Antibody Fv design against a Dehalobacter putative Se/S carrier protein-like domain

Target sequence: MTSSENVALVFSSVHQTLEAEDLLNSGSWPFVLIPVPPSINQGCGLAIQIACSDQQGVEAYLEQYDILPLKAVRMD

Starting Fv sequence: VH: QVQLQESGGDLVKPGGSLRLSCAASGFPISDKDMNWVRQAPGKGLEWLSSIQPGSGGTNYADSVKGRFTISRDNAKNSLYLQMNSLRAEDTAVYYCARELQRDNNYGTLIYWGQGTLVTVSS VL: QSALTQPPSASGSPGQSVTISCTGTSSDIGGYDYVSWYQQHPGKAPKLMIYEVSYRLSGVPDRFSGSKSGNTASLTVSGLQAEDEADYFCSSYAGDGRIVFGGGTKLTVL

Modelled complex:
């Protein structure tokens, strides 16, 4: 597993995606806002990319604020 | 970290009263729909009551309406269930639970306490 | 007397799939898409697994899946494992701030 060890968190709305972005900034979590991967036909067209190693921590952090992704998609 | 801790379960006689407490940590209790759910020994789950965020509208199951009162104390970050006119059928483990709070979601209990046992017996 | 009807038990061998049904009415499962599934091991509090009919909470294995048709919701556990042996409860929003639960299904892994 190399620098492609990233995962995209897909949310149901732009509002939830931007809330997640604000929360991740507040918690000093590294992320990148990206377009939803072309293979995904769910969500709002935006996703949050994080390192796979951060996935469990980020998801637990967001969950405390009731921000739950629809899915997590491994990036290649 | 979100945690919920119930206390106050005890042995009481029929007709008696008991107040349960639930200490919340990791979030302001006034921000979330909070619920009480019970489970009689060897039986299923029964929703009892909820209190809404903010000024605090309340809802009750028919089985407890008029006997039980849900309340909260925002300064202590705690939820309460006042139980009056207790009956044998009120014997159960009582859980407090926090609802998932977001648009277009209702009735999802995402965090639960460990439960506190109430026994109503002569 | 639970508002939602579940089979009292279900069983399967390791690696098999088991489906647990949860039947309500047009006033709950049929009227809303707010069905949840909870797993409860002995002596433990319930744990949310599935919400809004089909969404898994983070950390829940993808071998757990939910669906509904009409007034009946279903939980399917594929690739059954020993740790899946537990009680499973469905719930639904029922309007006016109310939640209704199923009676529970004891899942046994043979």
């Amino acid at each position: 597993m190399t620098s492609s060890e990233n995962v995209a968190l897909v949310f149901s709305s732009v509002h939830q995606t931007l809330e997640a972005e604000d929360l991740l900034n507040s918690g000093s979590w590294p992320f990148v806002l990206i377009p939803v991967p072309p293979s995904i036909n769910q969500g709002c067209g935006l996703a949050i990319q994080i390192a796979c190693s951060d996935q469990q921590g980020v998801e637990a952090y967001l969950e405390q604020y009731d921000i739950l992704p629809l899915k997590a998609v491994r990036m290649d | 970290q979100v945690q919920l801790q119930e206390s106050g379960g005890d042995l009481v006689k029929p007709g008696g009263s008991l107040r349960l407490s639930c200490a919340a940590s990791g979030f302001p209790i006034s921000d979330k729909d909070m619920n009480w759910v019970r489970q009689a020994p060897g039986k299923g789950l029964e929703w009892l009551s909820s209190i809404q965020p903010g000024s605090g509208g309340t809802n009750y199951a028919d089985s407890v309406k008029g006997r039980f009162t849900i309340s909260r104390d925002n300064a202590k970050n705690s939820l309460y269930l006042q139980m009056n006119s207790l009956r044998a059928e009120d014997t159960a483990v009582y859980y407090c639970a926090r609802e998932l709070q977001r648009d277009n979601n209702y009735g999802t209990l995402i965090y639960w306490g460990q439960g506190t046992l109430v026994t109503v017996s002569s | 007397q639970s508002a939602l009807t579940q089979p009292p038990s279900a069983s399967g061998s390791p690696g098999q799939s088991v489906t647990i049904s949860c039947t309500g009415t047009s006033s709950d499962i049929g009227g809303y898409d707010y069905v949840s599934w909870y797993q409860q091991h002995p002596g433990k509090a319930p744990k949310l697994m599935i919400y809004e009919v089909s969404y898994r909470l983070s950390g829940v294995p993808d071998r757990f899946s939910g669906s509904k048709s009409g007034n009946t919701a279903s939980l399917t556990v594929s690739g059954l494992q020993a740790e899946d042996e537990a009680d499973y409860f469905c719930s639904s929003y029922a309007g006016d701030g109310r939640i209704v639960f199923g009676g529970g299904t004891k899942l046994t892994v043979l």

The site on this Dehalobacter protein combines helical Glu59, Glu63 and Gln64, loop residues Asp66 and Leu68, and Leu70 on a strand. Residues are numbered sequentially along each chain, and those without a heavy-chain or light-chain label belong to the target. No experiment stands behind these structures or binding outcomes; all are computed predictions.

At the start, heavy-chain Lys32 and Arg98 form salt bridges with Asp66, and heavy-chain Leu100 lies against Asp66 and Leu68. Heavy-chain Ile110 and Tyr111 meet Glu63, while the heavy-chain N-terminus meets Gln64. Light-chain Tyr51, Tyr55, Leu57 and Ser58 together cover Glu59, Glu63, Leu68 and Leu70. Each round changes the incumbent, the best design so far, and is compared with it.

Round 1. Light-chain Y51H is predicted to be detrimental to binding. This framework tyrosine rests against Leu68, and with histidine the complex cannot be placed reliably. A smaller, more polar ring probably makes a poorer cover for the leucine.

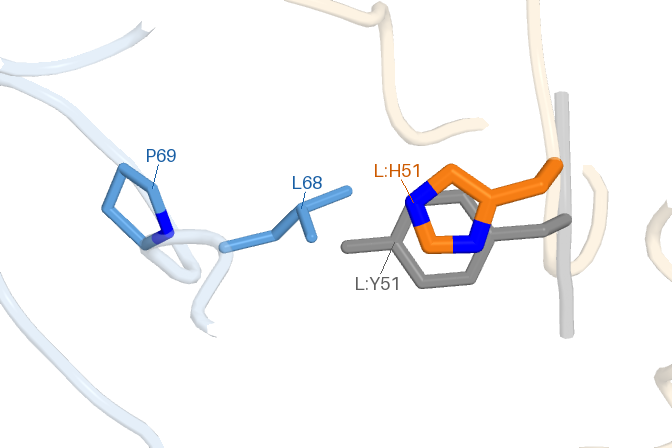
Light-chain Y51H near Leu68 and Pro69, with the old side chain gray, the new one orange and target residues blue. Only one of the repeated predictions is pictured each time, with dashes for its possible hydrogen bonds; the description keeps to bonds found in a majority of the models.

Round 2. The variant with heavy-chain S55T, Q101G and I110H is expected to bind far less strongly than the incumbent. Ser55 in CDR-H2 has no lasting contact. In CDR-H3, Gln101 hydrogen-bonds to Asp66 through its backbone and Ile110 lies against Glu63. No dependable pose emerges. Glycine keeps the backbone groups but may loosen the loop, and histidine may fit poorly; their effects cannot be separated.

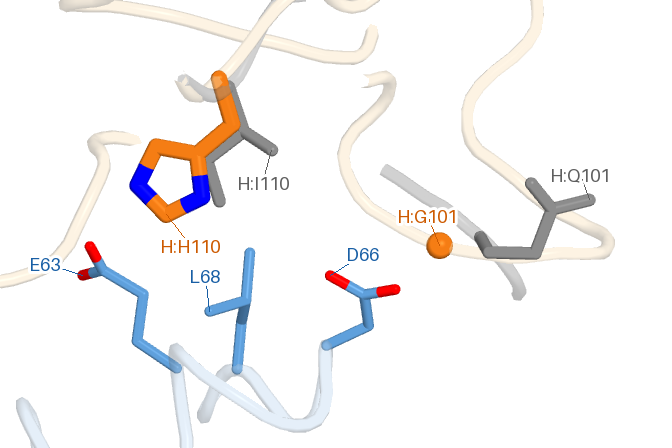
Heavy-chain I110H and Q101G laid onto the incumbent's pose, with Glu63, Asp66 and Leu68.

Round 3. By the model's reckoning, heavy-chain E99H and Y111L with light-chain S58Y give a much weaker binder. Heavy-chain Glu99 only grazes Asp66, heavy-chain Tyr111 hydrogen-bonds to Glu63, and light-chain Ser58 sits against Glu59. The variant's position is uncertain. Losing a ring and adding bulk at a small residue are both plausible causes.

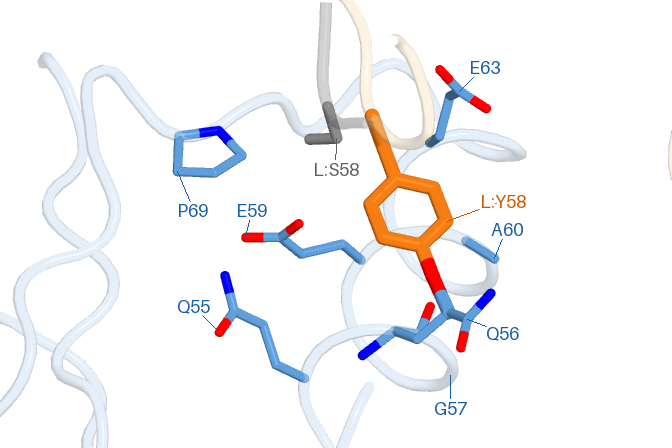
Light-chain S58Y with target residues including Glu59, Ala60 and Glu63.

Round 4. With heavy-chain Y111W and light-chain Y55E, predicted affinity falls. The original tyrosines contact Glu63 and Leu70 respectively, and the new contacts cannot be assigned. Tryptophan may be too large, while glutamate puts a charge beside a leucine on an already acidic surface.

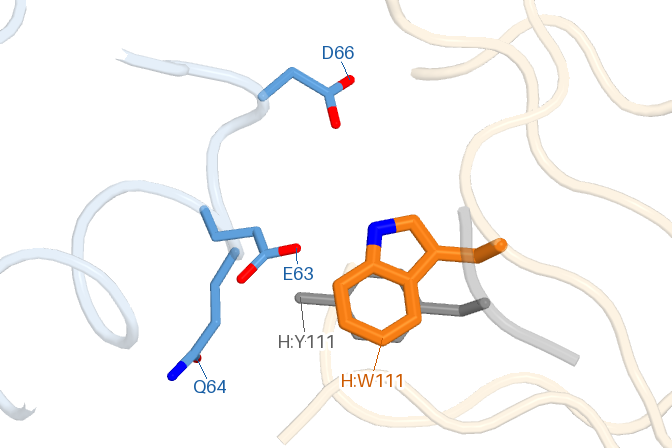
Heavy-chain Y111W with Glu63, Gln64 and Asp66.

Round 5. Introducing heavy-chain Y106E is expected to leave binding about the same. Neither residue at this CDR-H3 position keeps a contact with the target, which probably explains why so different a side chain is tolerated. The change is not kept in this round.

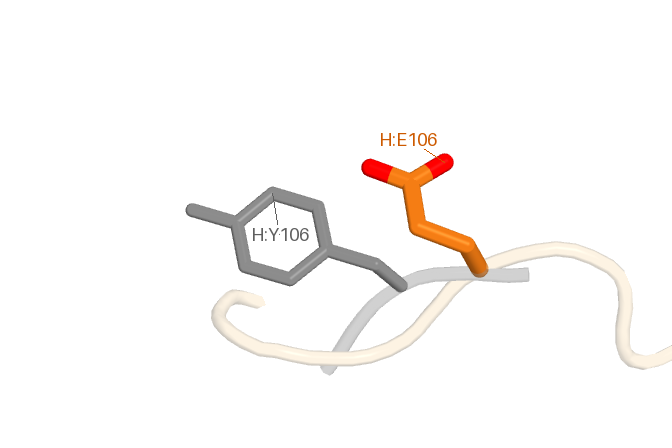
Heavy-chain Y106E, with no target residue near enough to draw.

Round 6. In the modelled complex, heavy-chain R98Y binds far less favorably than the incumbent. Arg98, at the base of CDR-H3, both pairs with Asp66 and hydrogen-bonds to the Gln64 backbone. Tyrosine has neither its charge nor its array of donors, and no convincing pose remains. This single change suggests that the arginine is an anchor.

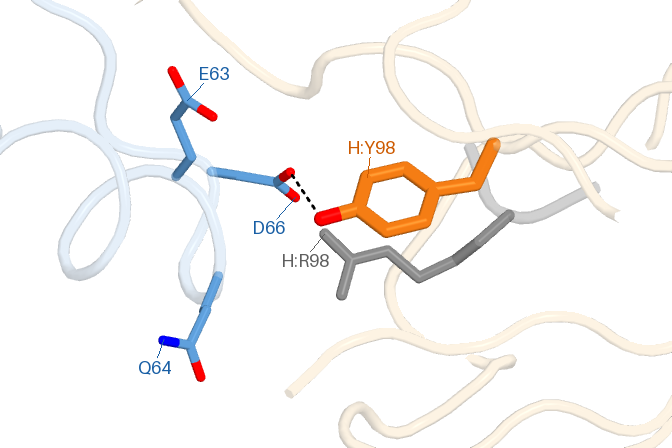
Heavy-chain R98Y with Glu63, Gln64 and Asp66.

Round 7. Heavy-chain Y111P with light-chain L57F is predicted to be very harmful to binding. Heavy-chain Tyr111 bonds to Glu63, and light-chain Leu57 in CDR-L2 touches Glu63 and Leu68. The variant has no well-defined placement. Proline removes the aromatic ring and constrains the backbone, while phenylalanine may crowd the same patch.

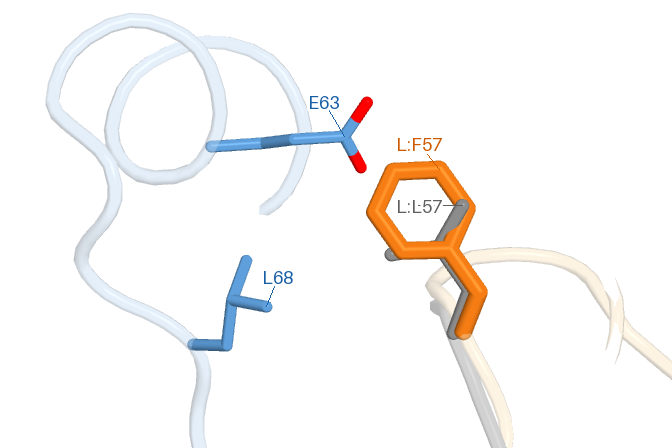
Light-chain L57F laid onto the incumbent's pose, with Glu63 and Leu68.

Round 8. The heavy-chain Q52E, P53E and Q101G variant is expected to bind much less strongly. The two CDR-H2 residues make no steady contact, whereas the Gln101 backbone bonds to Asp66. The pose becomes unreliable. Extra negative charge or altered loop shapes could be responsible, and although Q101G also features in round 2, neither round isolates it.

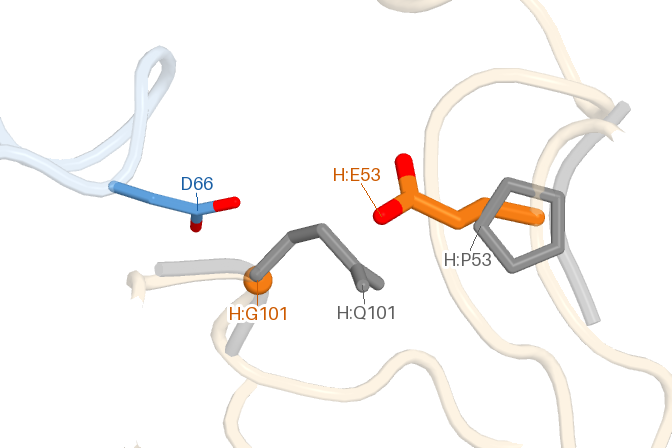
Heavy-chain Q101G and P53E laid onto the incumbent's pose, with Asp66.

Round 9. The model rates heavy-chain R98Y and Y111F with light-chain Y51F a far weaker binder. The original residues engage Asp66 and Gln64, Glu63, and Leu68 respectively, and the variant cannot be positioned with confidence. R98Y alone causes a large predicted loss, so this says little about removing either tyrosine hydroxyl.

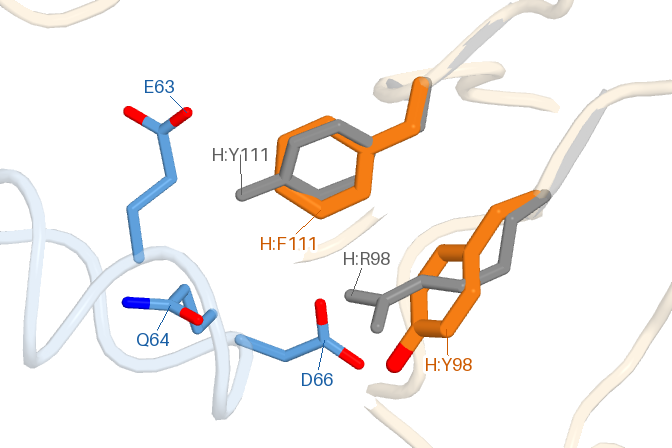
Heavy-chain R98Y and Y111F laid onto the incumbent's pose, with Glu63, Gln64 and Asp66.

Round 10. With heavy-chain K32M, computed affinity decreases. Lys32 in CDR-H1 supplies the other salt bridge to Asp66, and without it the pose is uncertain. Methionine is similar in length but neutral, which points to the charge as the useful feature.

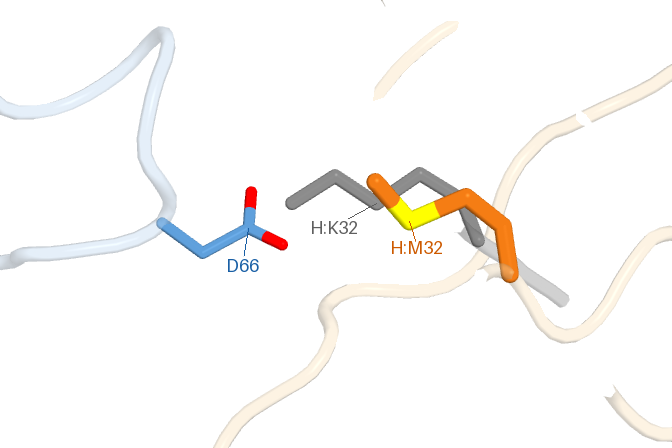
Heavy-chain K32M with Asp66.

Round 11. Introducing light-chain L57R is predicted to raise binding. Leucine touches Glu63 and Leu68; arginine gives up Leu68 but stays against Glu63 and forms a salt bridge with it. Heavy-chain Tyr111 also settles against Glu63 and gains a hydrogen bond to the Gln64 backbone, while heavy-chain Leu100 loses Leu68. Pairing the acid appears to be worth more than the lost nonpolar contact. This variant becomes the incumbent.

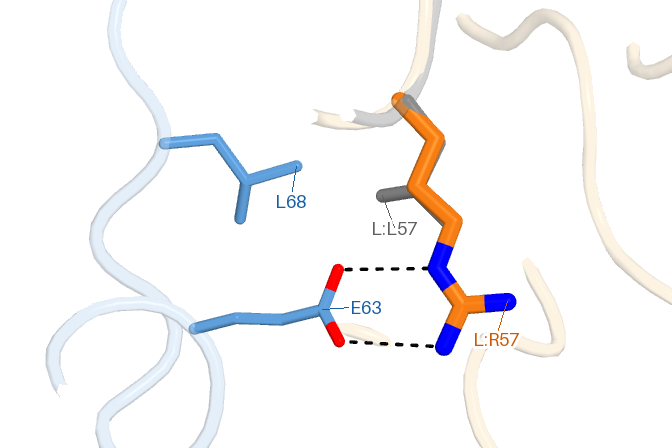
Light-chain L57R with Glu63 and Leu68.

Round 12. Heavy-chain R102L with light-chain Y51S binds far less favorably in the modelled complex. Heavy-chain Arg102 in CDR-H3 only brushes Gln16, Asp66 and Leu68, while light-chain Tyr51 covers Leu68. No trustworthy pose results. Losing the large ring fits round 1, but removing a positive charge near Asp66 may contribute too.

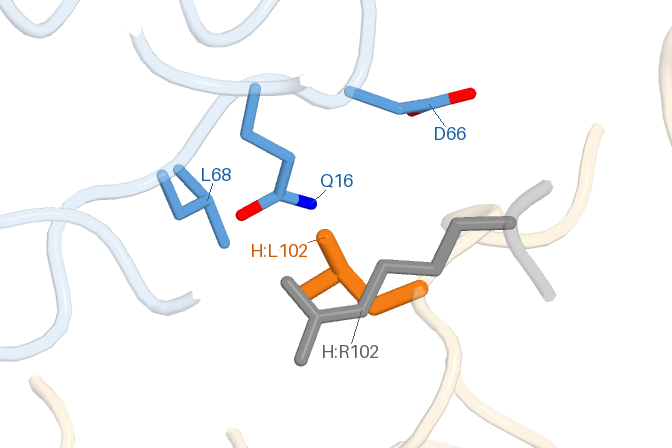
Heavy-chain R102L with Gln16, Asp66 and Leu68.

Round 13. Together, heavy-chain K32Y, R102T and Y111T are predicted to be strongly detrimental. They remove a salt bridge to Asp66, a second positive charge near it, and a ring that now engages both Glu63 and Gln64. The new contacts are unresolved. The outcome agrees with round 10 without showing how much each change costs.

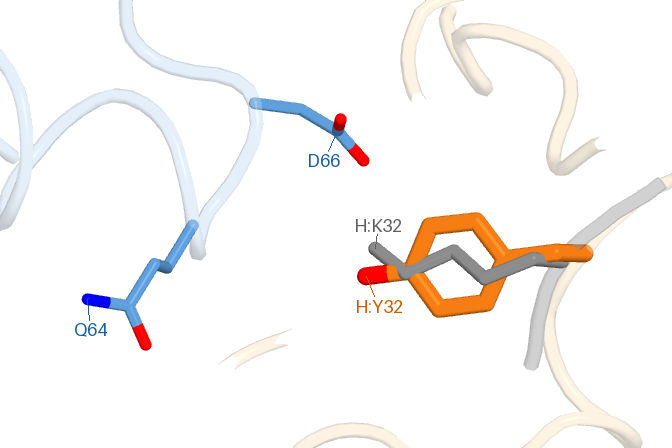
Heavy-chain K32Y laid onto the incumbent's pose, with Gln64 and Asp66.

Round 14. The variant with heavy-chain I110L and light-chain Y55L is expected to bind more strongly. Heavy-chain Ile110 touches Glu63 and Leu68 in the incumbent, whereas its replacement touches only Glu63. Light-chain Leu55 in CDR-L2 meets Leu70 more lightly than tyrosine does, and heavy-chain Tyr111 gains packing against Gln64. The contacts do not clearly explain the gain, though a subtle reseating is possible. Both changes are carried forward.

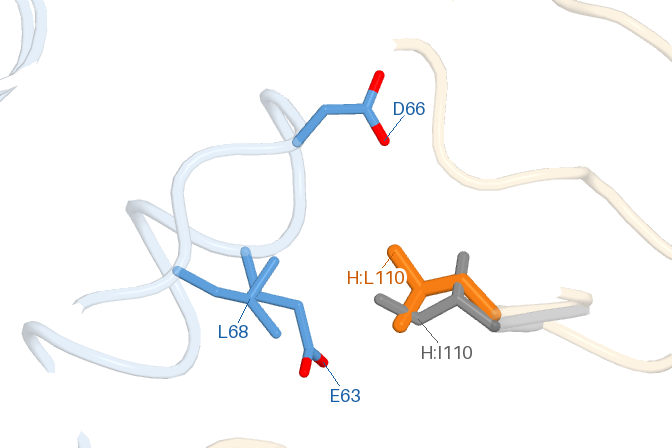
Heavy-chain I110L with Glu63, Asp66 and Leu68.

Round 15. By the model's estimate, heavy-chain R98A with R102H makes a much weaker binder. Arg98 holds Asp66 and the Gln64 backbone, and Arg102 now lies against Asp66. The variant finds no consistent placement. Alanine cannot replace the anchor and histidine is mostly neutral, so lost charge pairing is a likely cause.

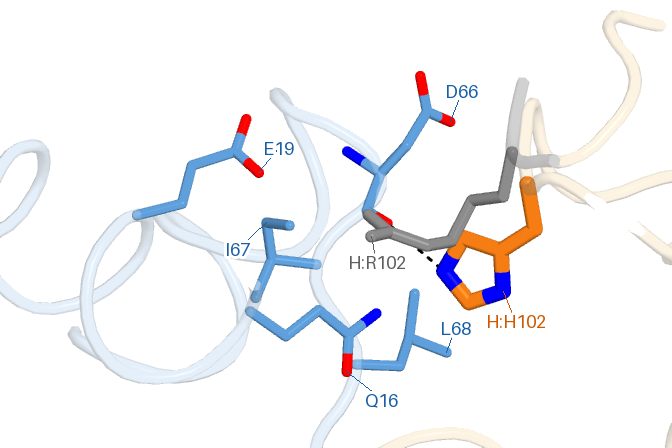
Heavy-chain R102H with target residues including Gln16, Asp66 and Leu68.

Round 16. With light-chain S58Y alone, predicted affinity drops. Serine in this CDR-L2 position touches only Glu59, whereas tyrosine spreads across Gln56, Glu59, Ala60 and Glu63. A wider footprint is not necessarily a better one. The ring may crowd the helix or shield its acids from water without pairing them.

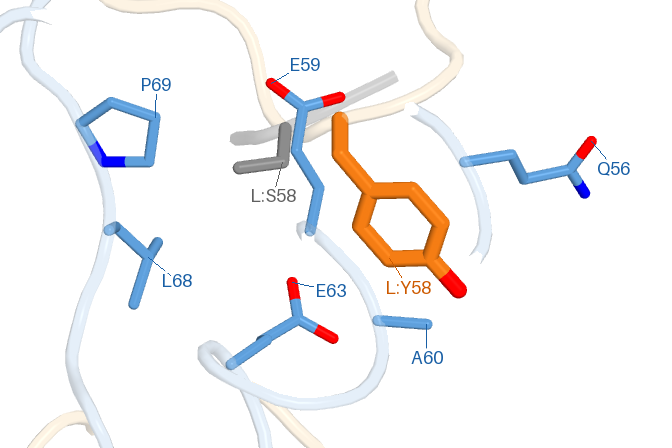
Light-chain S58Y with target residues including Gln56, Glu59, Ala60 and Glu63.

Round 17. Introducing heavy-chain G57D, Y106E and Y111F is predicted to improve binding. Heavy-chain positions 57, in CDR-H2, and 106 have no steady contact before or after. Phe111 keeps the packing on Glu63 and Gln64 but loses the tyrosine's hydrogen bonds to both, so the hydroxyl appears dispensable here. Y106E was neutral on an earlier design, but the contacts do not explain the gain and no single change can be credited. All three are kept.

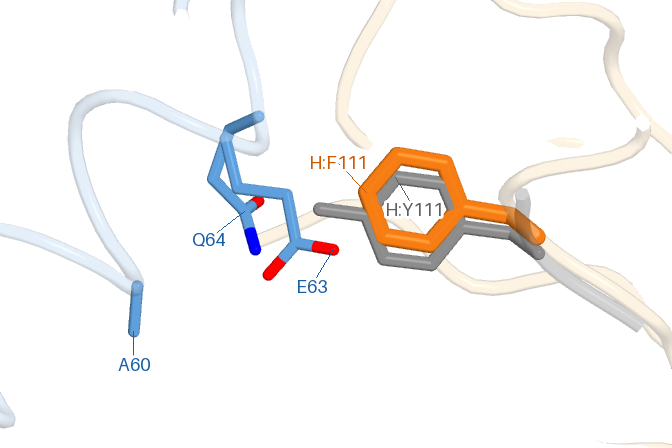
Heavy-chain Y111F with Ala60, Glu63 and Gln64.

The round 17 variant is the best design overall, with a confidently modelled interface and predicted binding far better than at the start. It carries heavy-chain G57D, Y106E, I110L and Y111F, and light-chain Y55L and L57R.

Final Fv sequence: VH: QVQLQESGGDLVKPGGSLRLSCAASGFPISDKDMNWVRQAPGKGLEWLSSIQPGSGDTNYADSVKGRFTISRDNAKNSLYLQMNSLRAEDTAVYYCARELQRDNNEGTLLFWGQGTLVTVSS VL: QSALTQPPSASGSPGQSVTISCTGTSSDIGGYDYVSWYQQHPGKAPKLMIYEVSLRRSGVPDRFSGSKSGNTASLTVSGLQAEDEADYFCSSYAGDGRIVFGGGTKLTVL

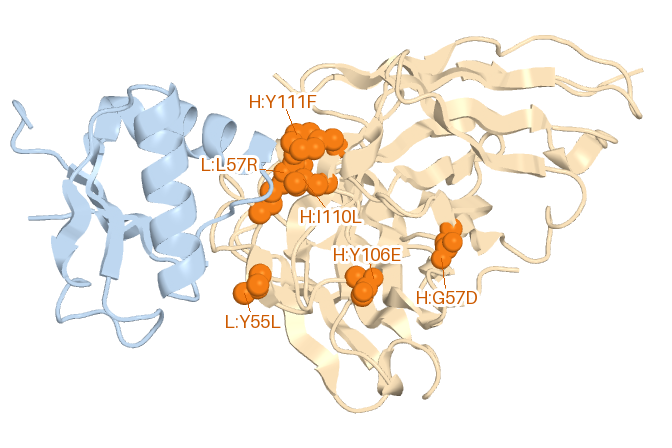
The final complex, with the target pale blue, the binder pale orange and side chains that differ from the start as orange spheres.

The predictions favor positive side chains that pair directly with the target's acids: heavy-chain Arg98 and Lys32 at Asp66, and light-chain Arg57 at Glu63. Single changes support each of these. The heavy-chain Gln101 backbone also bonds to Asp66, and heavy-chain Arg102 seems worth retaining, though neither is tested alone.

Around these charges, the predictions favor well-sized packing groups. Light-chain Tyr51 covers Leu68, and light-chain Leu55 rests on Leu70 in the final model. Heavy-chain Leu110 meets Glu63, with heavy-chain Val2 and Leu100 against Gln64 and Asp66 respectively. A tyrosine or phenylalanine ring suits heavy-chain position 111; other replacements there appear only in combinations that fare worse.

The changes to avoid, by the same predictions, are neutralizing either salt-bridge partner of Asp66, swapping light-chain Tyr51 for a smaller polar residue, and putting a bulky ring in place of light-chain Ser58. Added acids are tolerated at heavy-chain positions 57 and 106, which make no steady contact with the target.